The target here was a DUF3293 domain-containing protein from bacteria, a member of a family named for a domain of unknown function. These binding calls came out of structure prediction; neither the structures nor the outcomes were measured at the bench.

Target sequence: MRQLDQEQLLGAYRATRYVIRPHASTDGVEQVLRVGRLHPSLDAALAARGHREWAFLTAWNPGSRPRSKEENQRAQERLVSQLIAGGWGVAPAIGEAEDGSWSEQSLFVPGLPRADAERFGRAHGQVAVLVGRVGGPAELLFCSHAPAP

The site combined three kinds of surface. A helix offered Lys69, Glu70, Gln73, Glu77, Val80, Ser81, Ile84 and Ala85, with charged and polar groups toward one end and a greasier patch toward the other. Strands contributed Ala91, Pro92, Ile94, Trp102, Ser103, Gln105 and Leu107. Loops supplied the rest, notably Arg21, Pro22, Gly28, Trp60, Ser68, Gly87, Trp88 and Val90.

The binder was a minibinder of 94 residues, and its starting sequence served as the first baseline.

Starting binder: MKVEITEEQLKELFGLVYEAFLKFDGEVLKKVIKKYKEGKIEEMSNEEMGLYGYVKVLLYTRLHFKFGVPVENIELYEEVFKKVLDKLKKVLER

Computed backbone of the complex, before any changes:
Amino acid sequence: MRQLDQEQLLGAYRATRYVIRPHASTDGVEQVLRVGRLHPSLDAALAARGHREWAFLTAWNPGSRPRSKEENQRAQERLVSQLIAGGWGVAPAIGEAEDGSWSEQSLFVPGLPRADAERFGRAHGQVAVLVGRVGGPAELLFCSHAPAP
Amino acid sequence: MKVEITEEQLKELFGLVYEAFLKFDGEVLKKVIKKYKEGKIEEMSNEEMGLYGYVKVLLYTRLHFKFGVPVENIELYEEVFKKVLDKLKKVLER
Repeated sequence: MRQLDQEQLLGAYRATRYVIRPHASTDGVEQVLRVGRLHPSLDAALAARGHREWAFLTAWNPGSRPRSKEENQRAQERLVSQLIAGGWGVAPAIGEAEDGSWSEQSLFVPGLPRADAERFGRAHGQVAVLVGRVGGPAELLFCSHAPAP
Repeated sequence: MKVEITEEQLKELFGLVYEAFLKFDGEVLKKVIKKYKEGKIEEMSNEEMGLYGYVKVLLYTRLHFKFGVPVENIELYEEVFKKVLDKLKKVLER
């Protein structure tokens, strides 16, 4: 199967609802994030908890290539374990197409610095992750291919 | 390593999941439990898979941060997940 080009992937990301499930980190309220948008109620909840930034990550479908739900779930559980072992709280989340054609289990990680978010995304084969500063818009952060020195 | 959680810890975990599940359709939850117990995760719908992952994150986080279960004790995490779902199934059948 031919790999999708990057512009098609960008379009898919922009057509994605990034849903944070009700959680203590969001004052018990579901939040829907969109690339390029501000999220004032999320920002208020994060600021109240002393966070300055956040990330929205998944381990599903590395390289934007479909995988079985069992493979994706194992990868997601590894990502959860890595995050919590590192001391990061995680909230359950889901990324889903506006038209309902697909969804991916995801994680919202309050306080995760963008350098760490890129590192986790790259380690799990993701093309991009969603990040933001409290008070700023949600941004796509493309995971770099880091050649060996 | 044979590390177990206490009955009080299991009760807390069940309560955490039950409160979360009060926000969801009970029929979706029944399908998740059935497919999990039958080893049919691949057959879960997007909504079912989302709920399945939601429960796992809640339990894993509480087990690690509050109860101190090391992330390497995968068997205990899975055992607790199964026990919580078994208790929930009984409640849903009443």

Most of its modelled contacts came from its third helix and the loop just before it. In that loop, the binder's Glu42 hydrogen-bonded to the backbone of the target's Lys69. On the helix, Asn46 bonded to the target's Ser103, Met49 lay against Trp60, Lys69 and Gln73, Tyr54 sat on Arg21 and Pro92, and Lys56 formed a salt bridge with Glu77. Farther along, His64 and Phe65 covered Ile84, with Phe65 also reaching Gly87 and Trp88.

The first mutant carried Leu58→Phe, on the binder's third helix. It scored far below the baseline, which therefore stayed as it was. Leu58 had only grazed the target's Pro92, and with Phe the model no longer settled on a dependable placement. The larger aromatic ring may have been hard to fit there, though so slight a contact explains little.

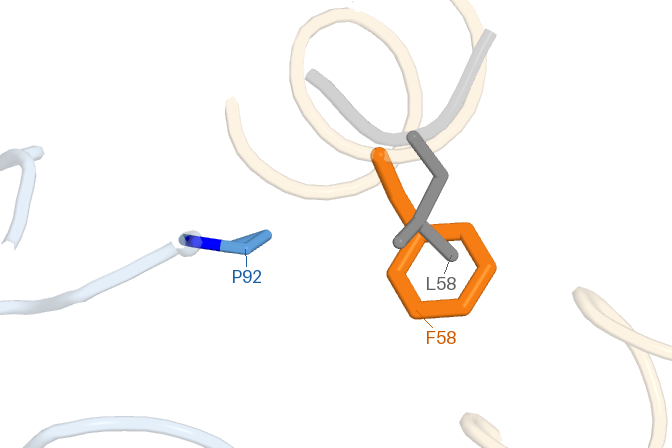
Leu58→Phe near the target's Pro92, with the old side chain in gray, the new one in orange and the target in blue. Each close-up shows one of several predicted models, with close polar atoms joined by dashes; the discussion ignores those that don't recur across predictions.

The second mutant combined Val57→Trp/Thr61→Tyr, two enlargements on the same helix. Its score fell far below the baseline, and neither swap was kept. Val57 had packed against the target's Pro92, while Thr61 had made light contact with Ile84 and Val90; the predicted complex lost its definition once both were replaced. Added bulk may have crowded the interface, but the pair could not show which swap was responsible.

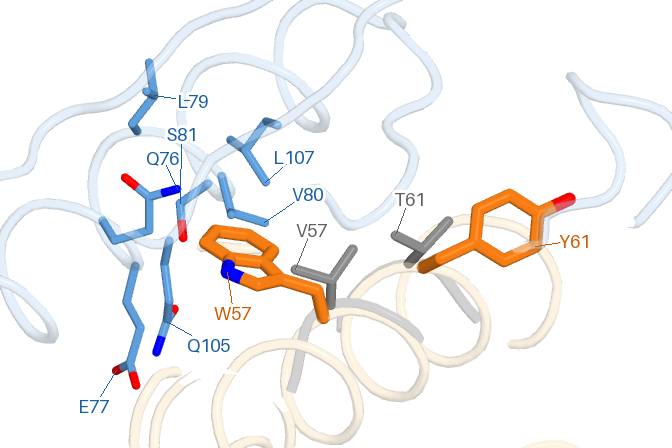
Val57→Trp/Thr61→Tyr laid onto the earlier design's pose, with the target's Gln76, Glu77, Leu79, Val80, Ser81, Gln105 and Leu107.

Next came Thr61→Tyr alone. This mutant also scored far below the baseline, so Thr61 remained. The small threonine had touched the target's Ile84 and Val90 only lightly, and no trustworthy pose emerged with tyrosine in its place. Size is the likeliest reason: a much larger side chain had to fit where a small one had sat. The result showed that this swap was costly by itself, leaving the effect of Val57→Trp unresolved.

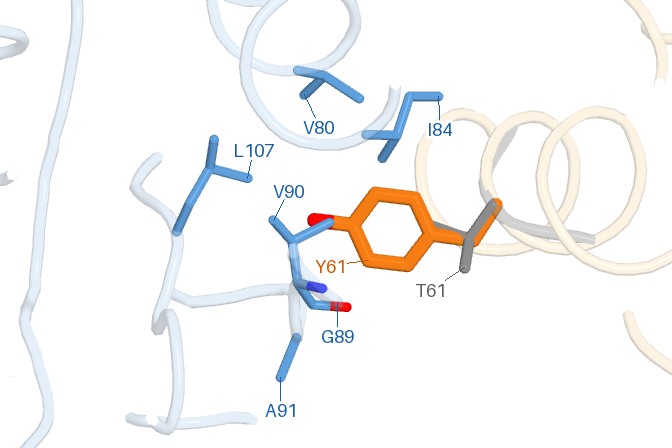
Thr61→Tyr laid onto the earlier design's pose, with the target's Val80, Ile84, Gly89, Val90, Ala91 and Leu107.

In the fourth mutant the swap was Val71→Gln, in the loop after the third helix. It scored far below the baseline and was dropped. Val71 had nestled against the target's Ser81, Ile84 and Ala85, a mostly nonpolar patch. With glutamine the model gave no reliable arrangement, plausibly because a polar side chain was a poor replacement for a greasy one there.

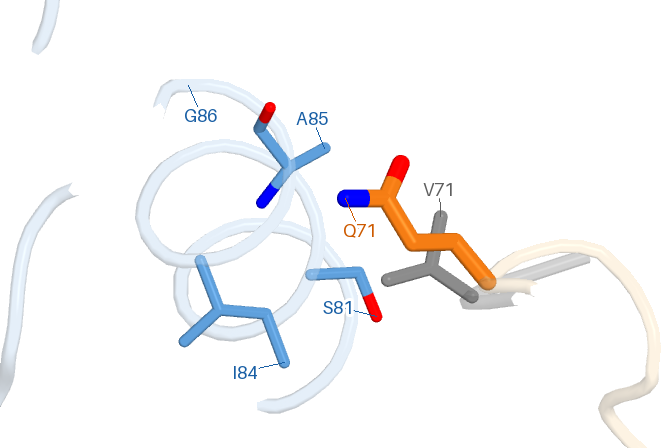
Val71→Gln laid onto the earlier design's pose, with the target's Ser81, Ile84, Ala85 and Gly86.

Glu78→Val followed, on the binder's fourth helix. The mutant scored far below the baseline, and Glu78 was retained. On charge alone this was surprising, since Glu78 had sat near the target's Glu77, another negative residue, and valine removed that repulsion. Yet confidence in the complex disappeared. The contacts do not explain why.

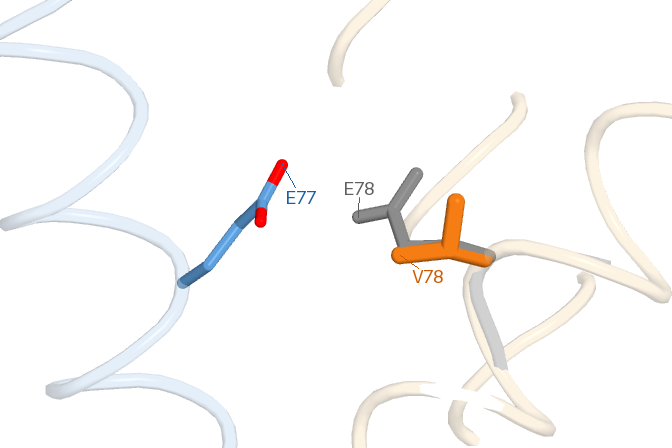
Glu78→Val laid onto the earlier design's pose, beside the target's Glu77.

The sixth mutant tested Tyr54→Phe, a swap that removed a single hydroxyl from the third helix. Its score was far below that of the baseline, which went forward unchanged. Tyr54 had lain across the target's Arg21 and Pro92, and its side chain had hydrogen-bonded to the backbone of Pro22. Phenylalanine kept the ring but could not make that bond, a likely contributor to the loss of a well-defined pose.

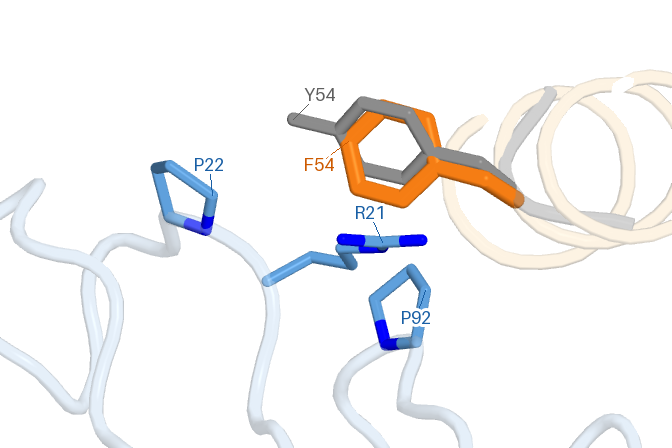
Tyr54→Phe beside the target's Arg21, Pro22 and Pro92.

A similar swap, Tyr60→Phe, was made two turns farther along the helix. Again the mutant scored far below the baseline, so the tyrosine stayed. Tyr60 had packed against the target's Glu77 and Val80, with no hydrogen bond modelled at this stage. Because phenylalanine preserved the ring, the contacts gave no clear reason for the model's failure to place the binder with confidence.

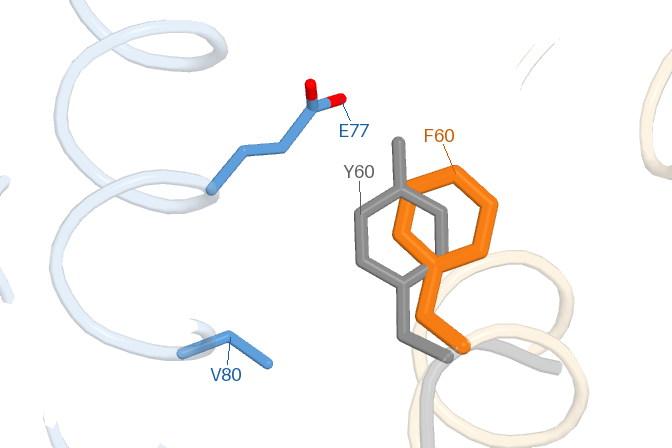
Tyr60→Phe laid onto the earlier design's pose, with the target's Glu77 and Val80.

Both tyrosines were then replaced together, as Tyr54→Ala/Tyr60→Gln. This mutant scored far below the baseline, and neither swap was adopted. The change took away Tyr54's ring and hydroxyl at Arg21, Pro22 and Pro92, along with Tyr60's ring at Glu77 and Val80. Losing two aromatic contact surfaces at once offers a reasonable explanation for the uncertain pose, but the shares of the two swaps could not be separated.

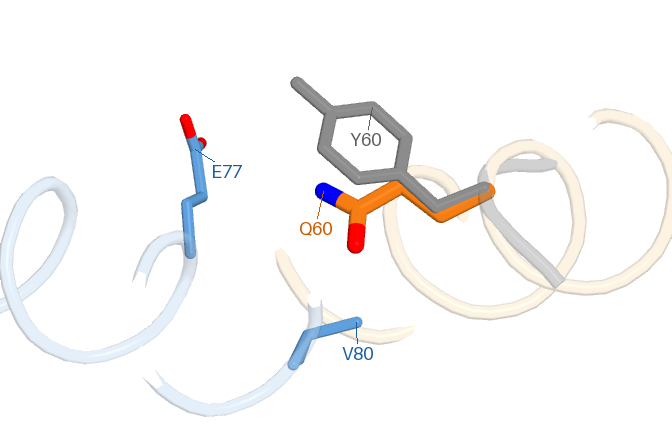
Tyr60→Gln, one of the two swaps in this mutant, laid onto the earlier design's pose with the target's Glu77 and Val80.

The ninth mutant paired Leu16→Glu/Gly50→Ser, the first in a loop and the second on the third helix. It scored above the baseline and became the new one, with both swaps carried forward. Position 16 had no steady contact with the target before or after. Gly50 had just brushed the target's Ile94, whereas Ser50 hydrogen-bonded to Arg21. That added polar contact may have helped, but no mutant tested the swaps apart.

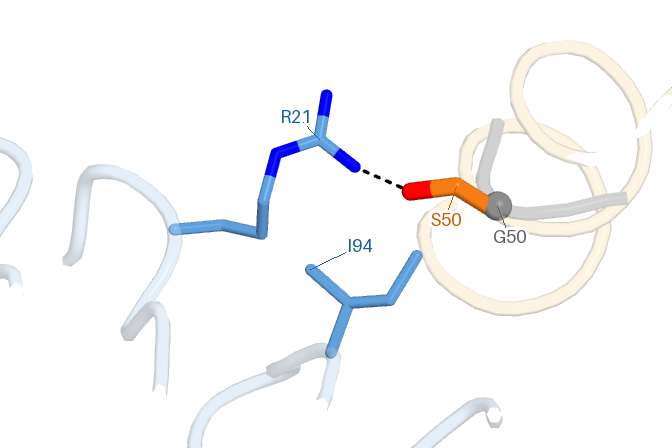
Gly50→Ser, with the target's Arg21 and Ile94.

On this new baseline, Met44→Lys altered the loop leading into the third helix. The mutant scored far below it, and Met44 was kept. The binder's backbone at Met44 had hydrogen-bonded to the target's Lys69, a bond that did not depend on the methionine side chain. Placing a second positive charge near Lys69 probably introduced repulsion, and the predicted placement became unreliable.

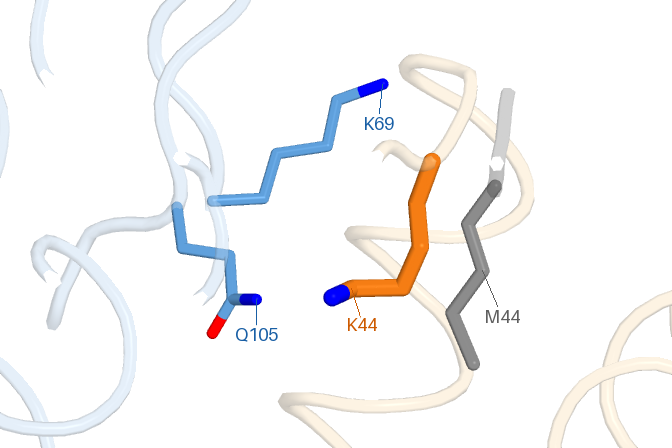
Met44→Lys laid onto the earlier design's pose, with the target's Lys69 and Gln105.

Asp25→Glu, on the binder's second helix, lengthened an acidic side chain without changing its charge. The mutant scored above the baseline and replaced it, so Glu25 joined Glu16 and Ser50. Neither the aspartate nor the glutamate had a steady contact with the target, and the contacts therefore left the gain unexplained.

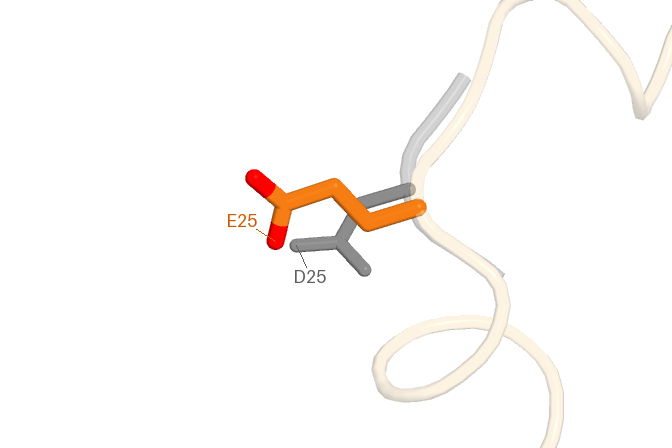
Asp25→Glu on the binder, with no target residue close enough to be drawn.

The twelfth mutant exchanged one greasy side chain for its isomer, Ile41→Leu, in the loop before the third helix. It scored level with the baseline, and Ile41 was retained. Isoleucine had rested on the target's Lys69; leucine touched Lys69 and Glu70 only lightly. Nearby, the binder's Glu42 no longer sat close to the like-charged Glu70. The similar size and polarity of the two side chains fit the lack of a clear change.

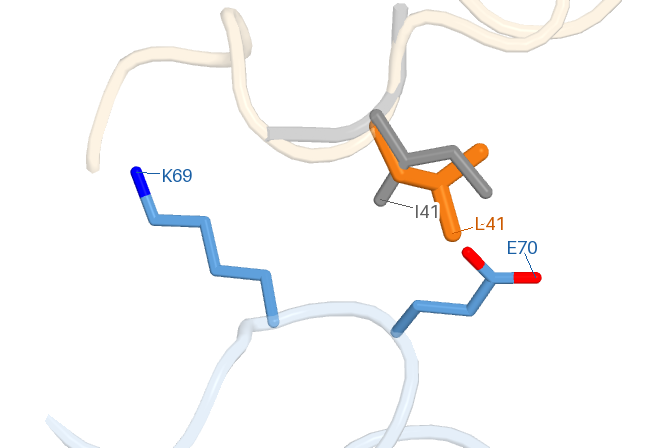
Ile41→Leu beside the target's Lys69 and Glu70.

Lys90→Arg was tried near the end of the fourth helix. This mutant matched the baseline, which was left alone. Neither side chain had a steady contact with the target, and the positive charge was preserved, so little change was to be expected.

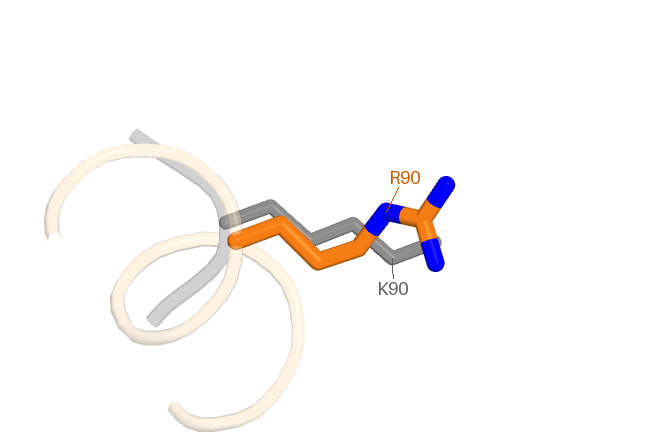
Lys90→Arg on the binder, with no target residue close enough to be drawn.

Leu58→Phe then returned, this time on the improved baseline. The mutant scored about the same as that baseline, and Leu58 stayed. Neither residue now had a steady contact with the target. The same swap had failed badly in the starting design, so phenylalanine was not inherently incompatible with this position; its effect depended on the surrounding sequence.

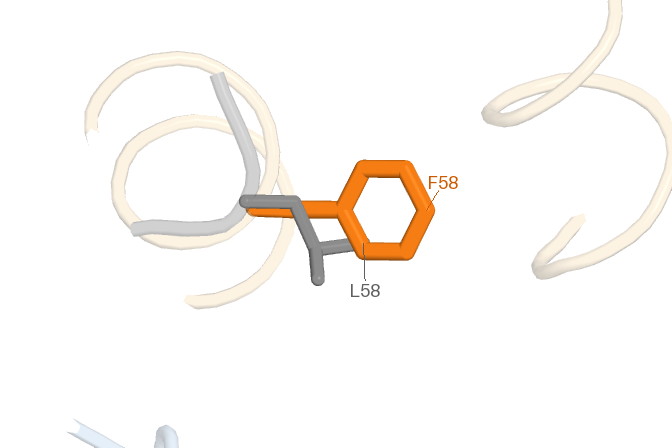
Leu58→Phe in the improved design, with no target residue close enough to be drawn.

The fifteenth mutant joined Lys56→Met/Tyr60→Gln on the third helix. It scored far below the baseline, and both original residues were kept. Lys56 had formed a salt bridge with the target's Glu77, and Tyr60 had by now gained a hydrogen bond to the same residue while still packing against Val80. Methionine could not replace the lysine's charge, a plausible source of trouble, but the two swaps were again inseparable.

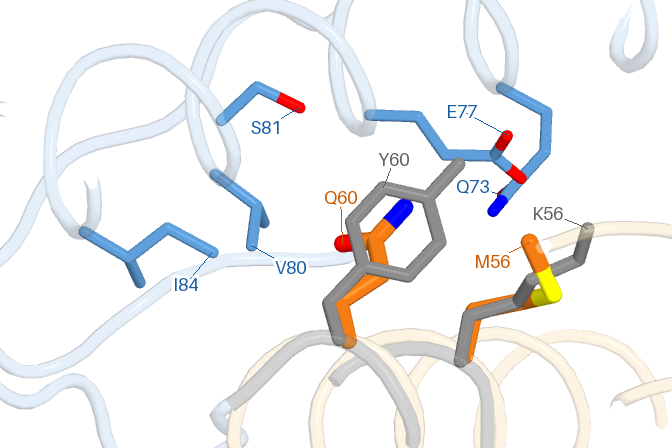
Lys56→Met/Tyr60→Gln laid onto the earlier design's pose, with the target's Gln73, Glu77, Val80, Ser81 and Ile84.

Tyr60→Ala came next, by itself. The mutant scored on a par with the baseline, and Tyr60 remained. Alanine gave up the hydrogen bond to the target's Glu77 and most of the packing, keeping only faint contact with Val80 and Ile84. In this improved design, then, the tyrosine's contacts appeared dispensable, perhaps because neighboring residues held the interface together.

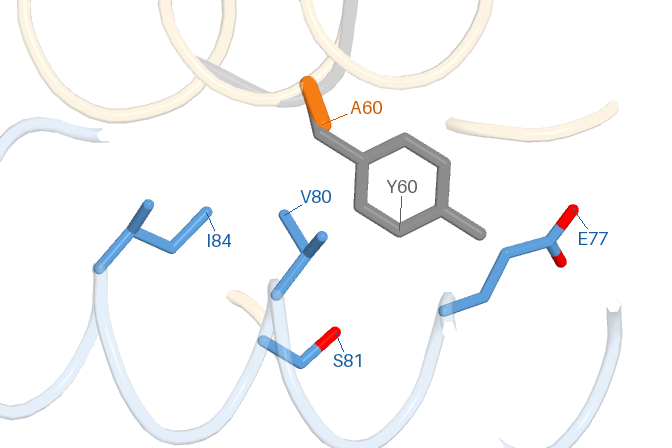
Tyr60→Ala beside the target's Glu77, Val80, Ser81 and Ile84.

The last mutant carried Val80→Ala, which trimmed a side chain on the binder's fourth helix. It scored above the baseline and was carried forward. The binder's position 80 had no steady contact with the target in either form. Elsewhere, Glu16 gained a hydrogen bond to the backbone of the target's Gly28, Val17 packed against Pro22, and Glu25 formed a salt bridge with Arg21, while Tyr60 lost its bond to Glu77. Any benefit was probably indirect, and the contacts do not show how the smaller side chain produced it.

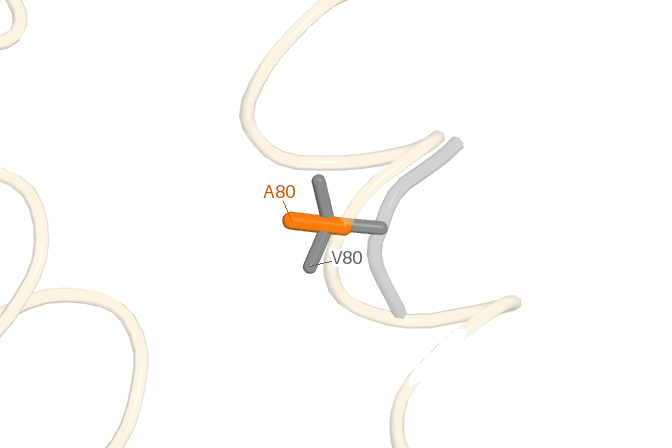
Val80→Ala on the binder, with no target residue close enough to be drawn.

The best design was therefore this last one, carrying Leu16→Glu/Gly50→Ser/Asp25→Glu/Val80→Ala. It scored far above the starting design, with a confidently predicted interface.

Final binder: MKVEITEEQLKELFGEVYEAFLKFEGEVLKKVIKKYKEGKIEEMSNEEMSLYGYVKVLLYTRLHFKFGVPVENIELYEEAFKKVLDKLKKVLER

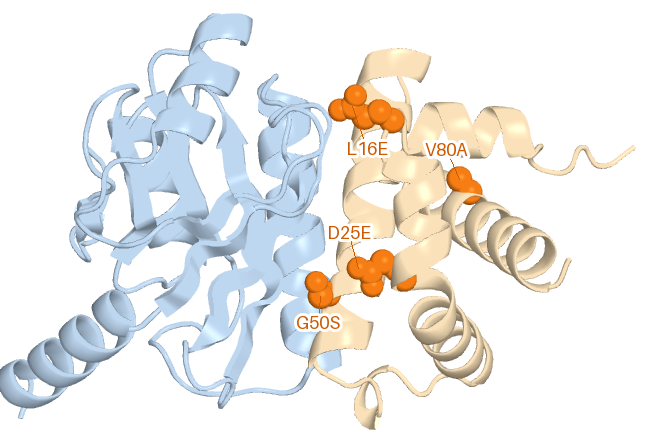
The whole final complex, with the target in pale blue, the binder in pale orange and the side chains that differ from the start shown as orange spheres.

Taken together, the predictions favored a binder whose third helix carried most of the interface, supported by the loops on either side. Near the target's Arg21 and Pro22, they favored a tyrosine at position 54, where both ring and hydroxyl had a role; removing the hydroxyl alone was costly in the starting design. Acidic or polar groups also suited this region: the final model placed Glu25 and Ser50 against Arg21, although Ser50 arrived with Glu16, and Glu25 scored well before its salt bridge appeared.

At the target's Glu77, a positive side chain such as Lys56 made chemical sense, though its loss was tested only alongside a change at Tyr60. Position 60 itself gave a mixed lesson, since phenylalanine failed in the starting design while alanine was tolerated later. Around Ser81, Ile84 and Ala85, a compact greasy residue such as Val71 was favored over glutamine, and the small Thr61 over tyrosine. Near Lys69, the predictions counseled against adding positive charge at position 44, while isoleucine and leucine were interchangeable at position 41.

Two cautions remained. Leu58→Phe showed that a swap's predicted effect could change with its background, so the other early failures, never retried, deserved some doubt. The gains at positions 25 and 80 showed that a residue without a steady target contact could still matter to the prediction, even when the reason stayed hidden.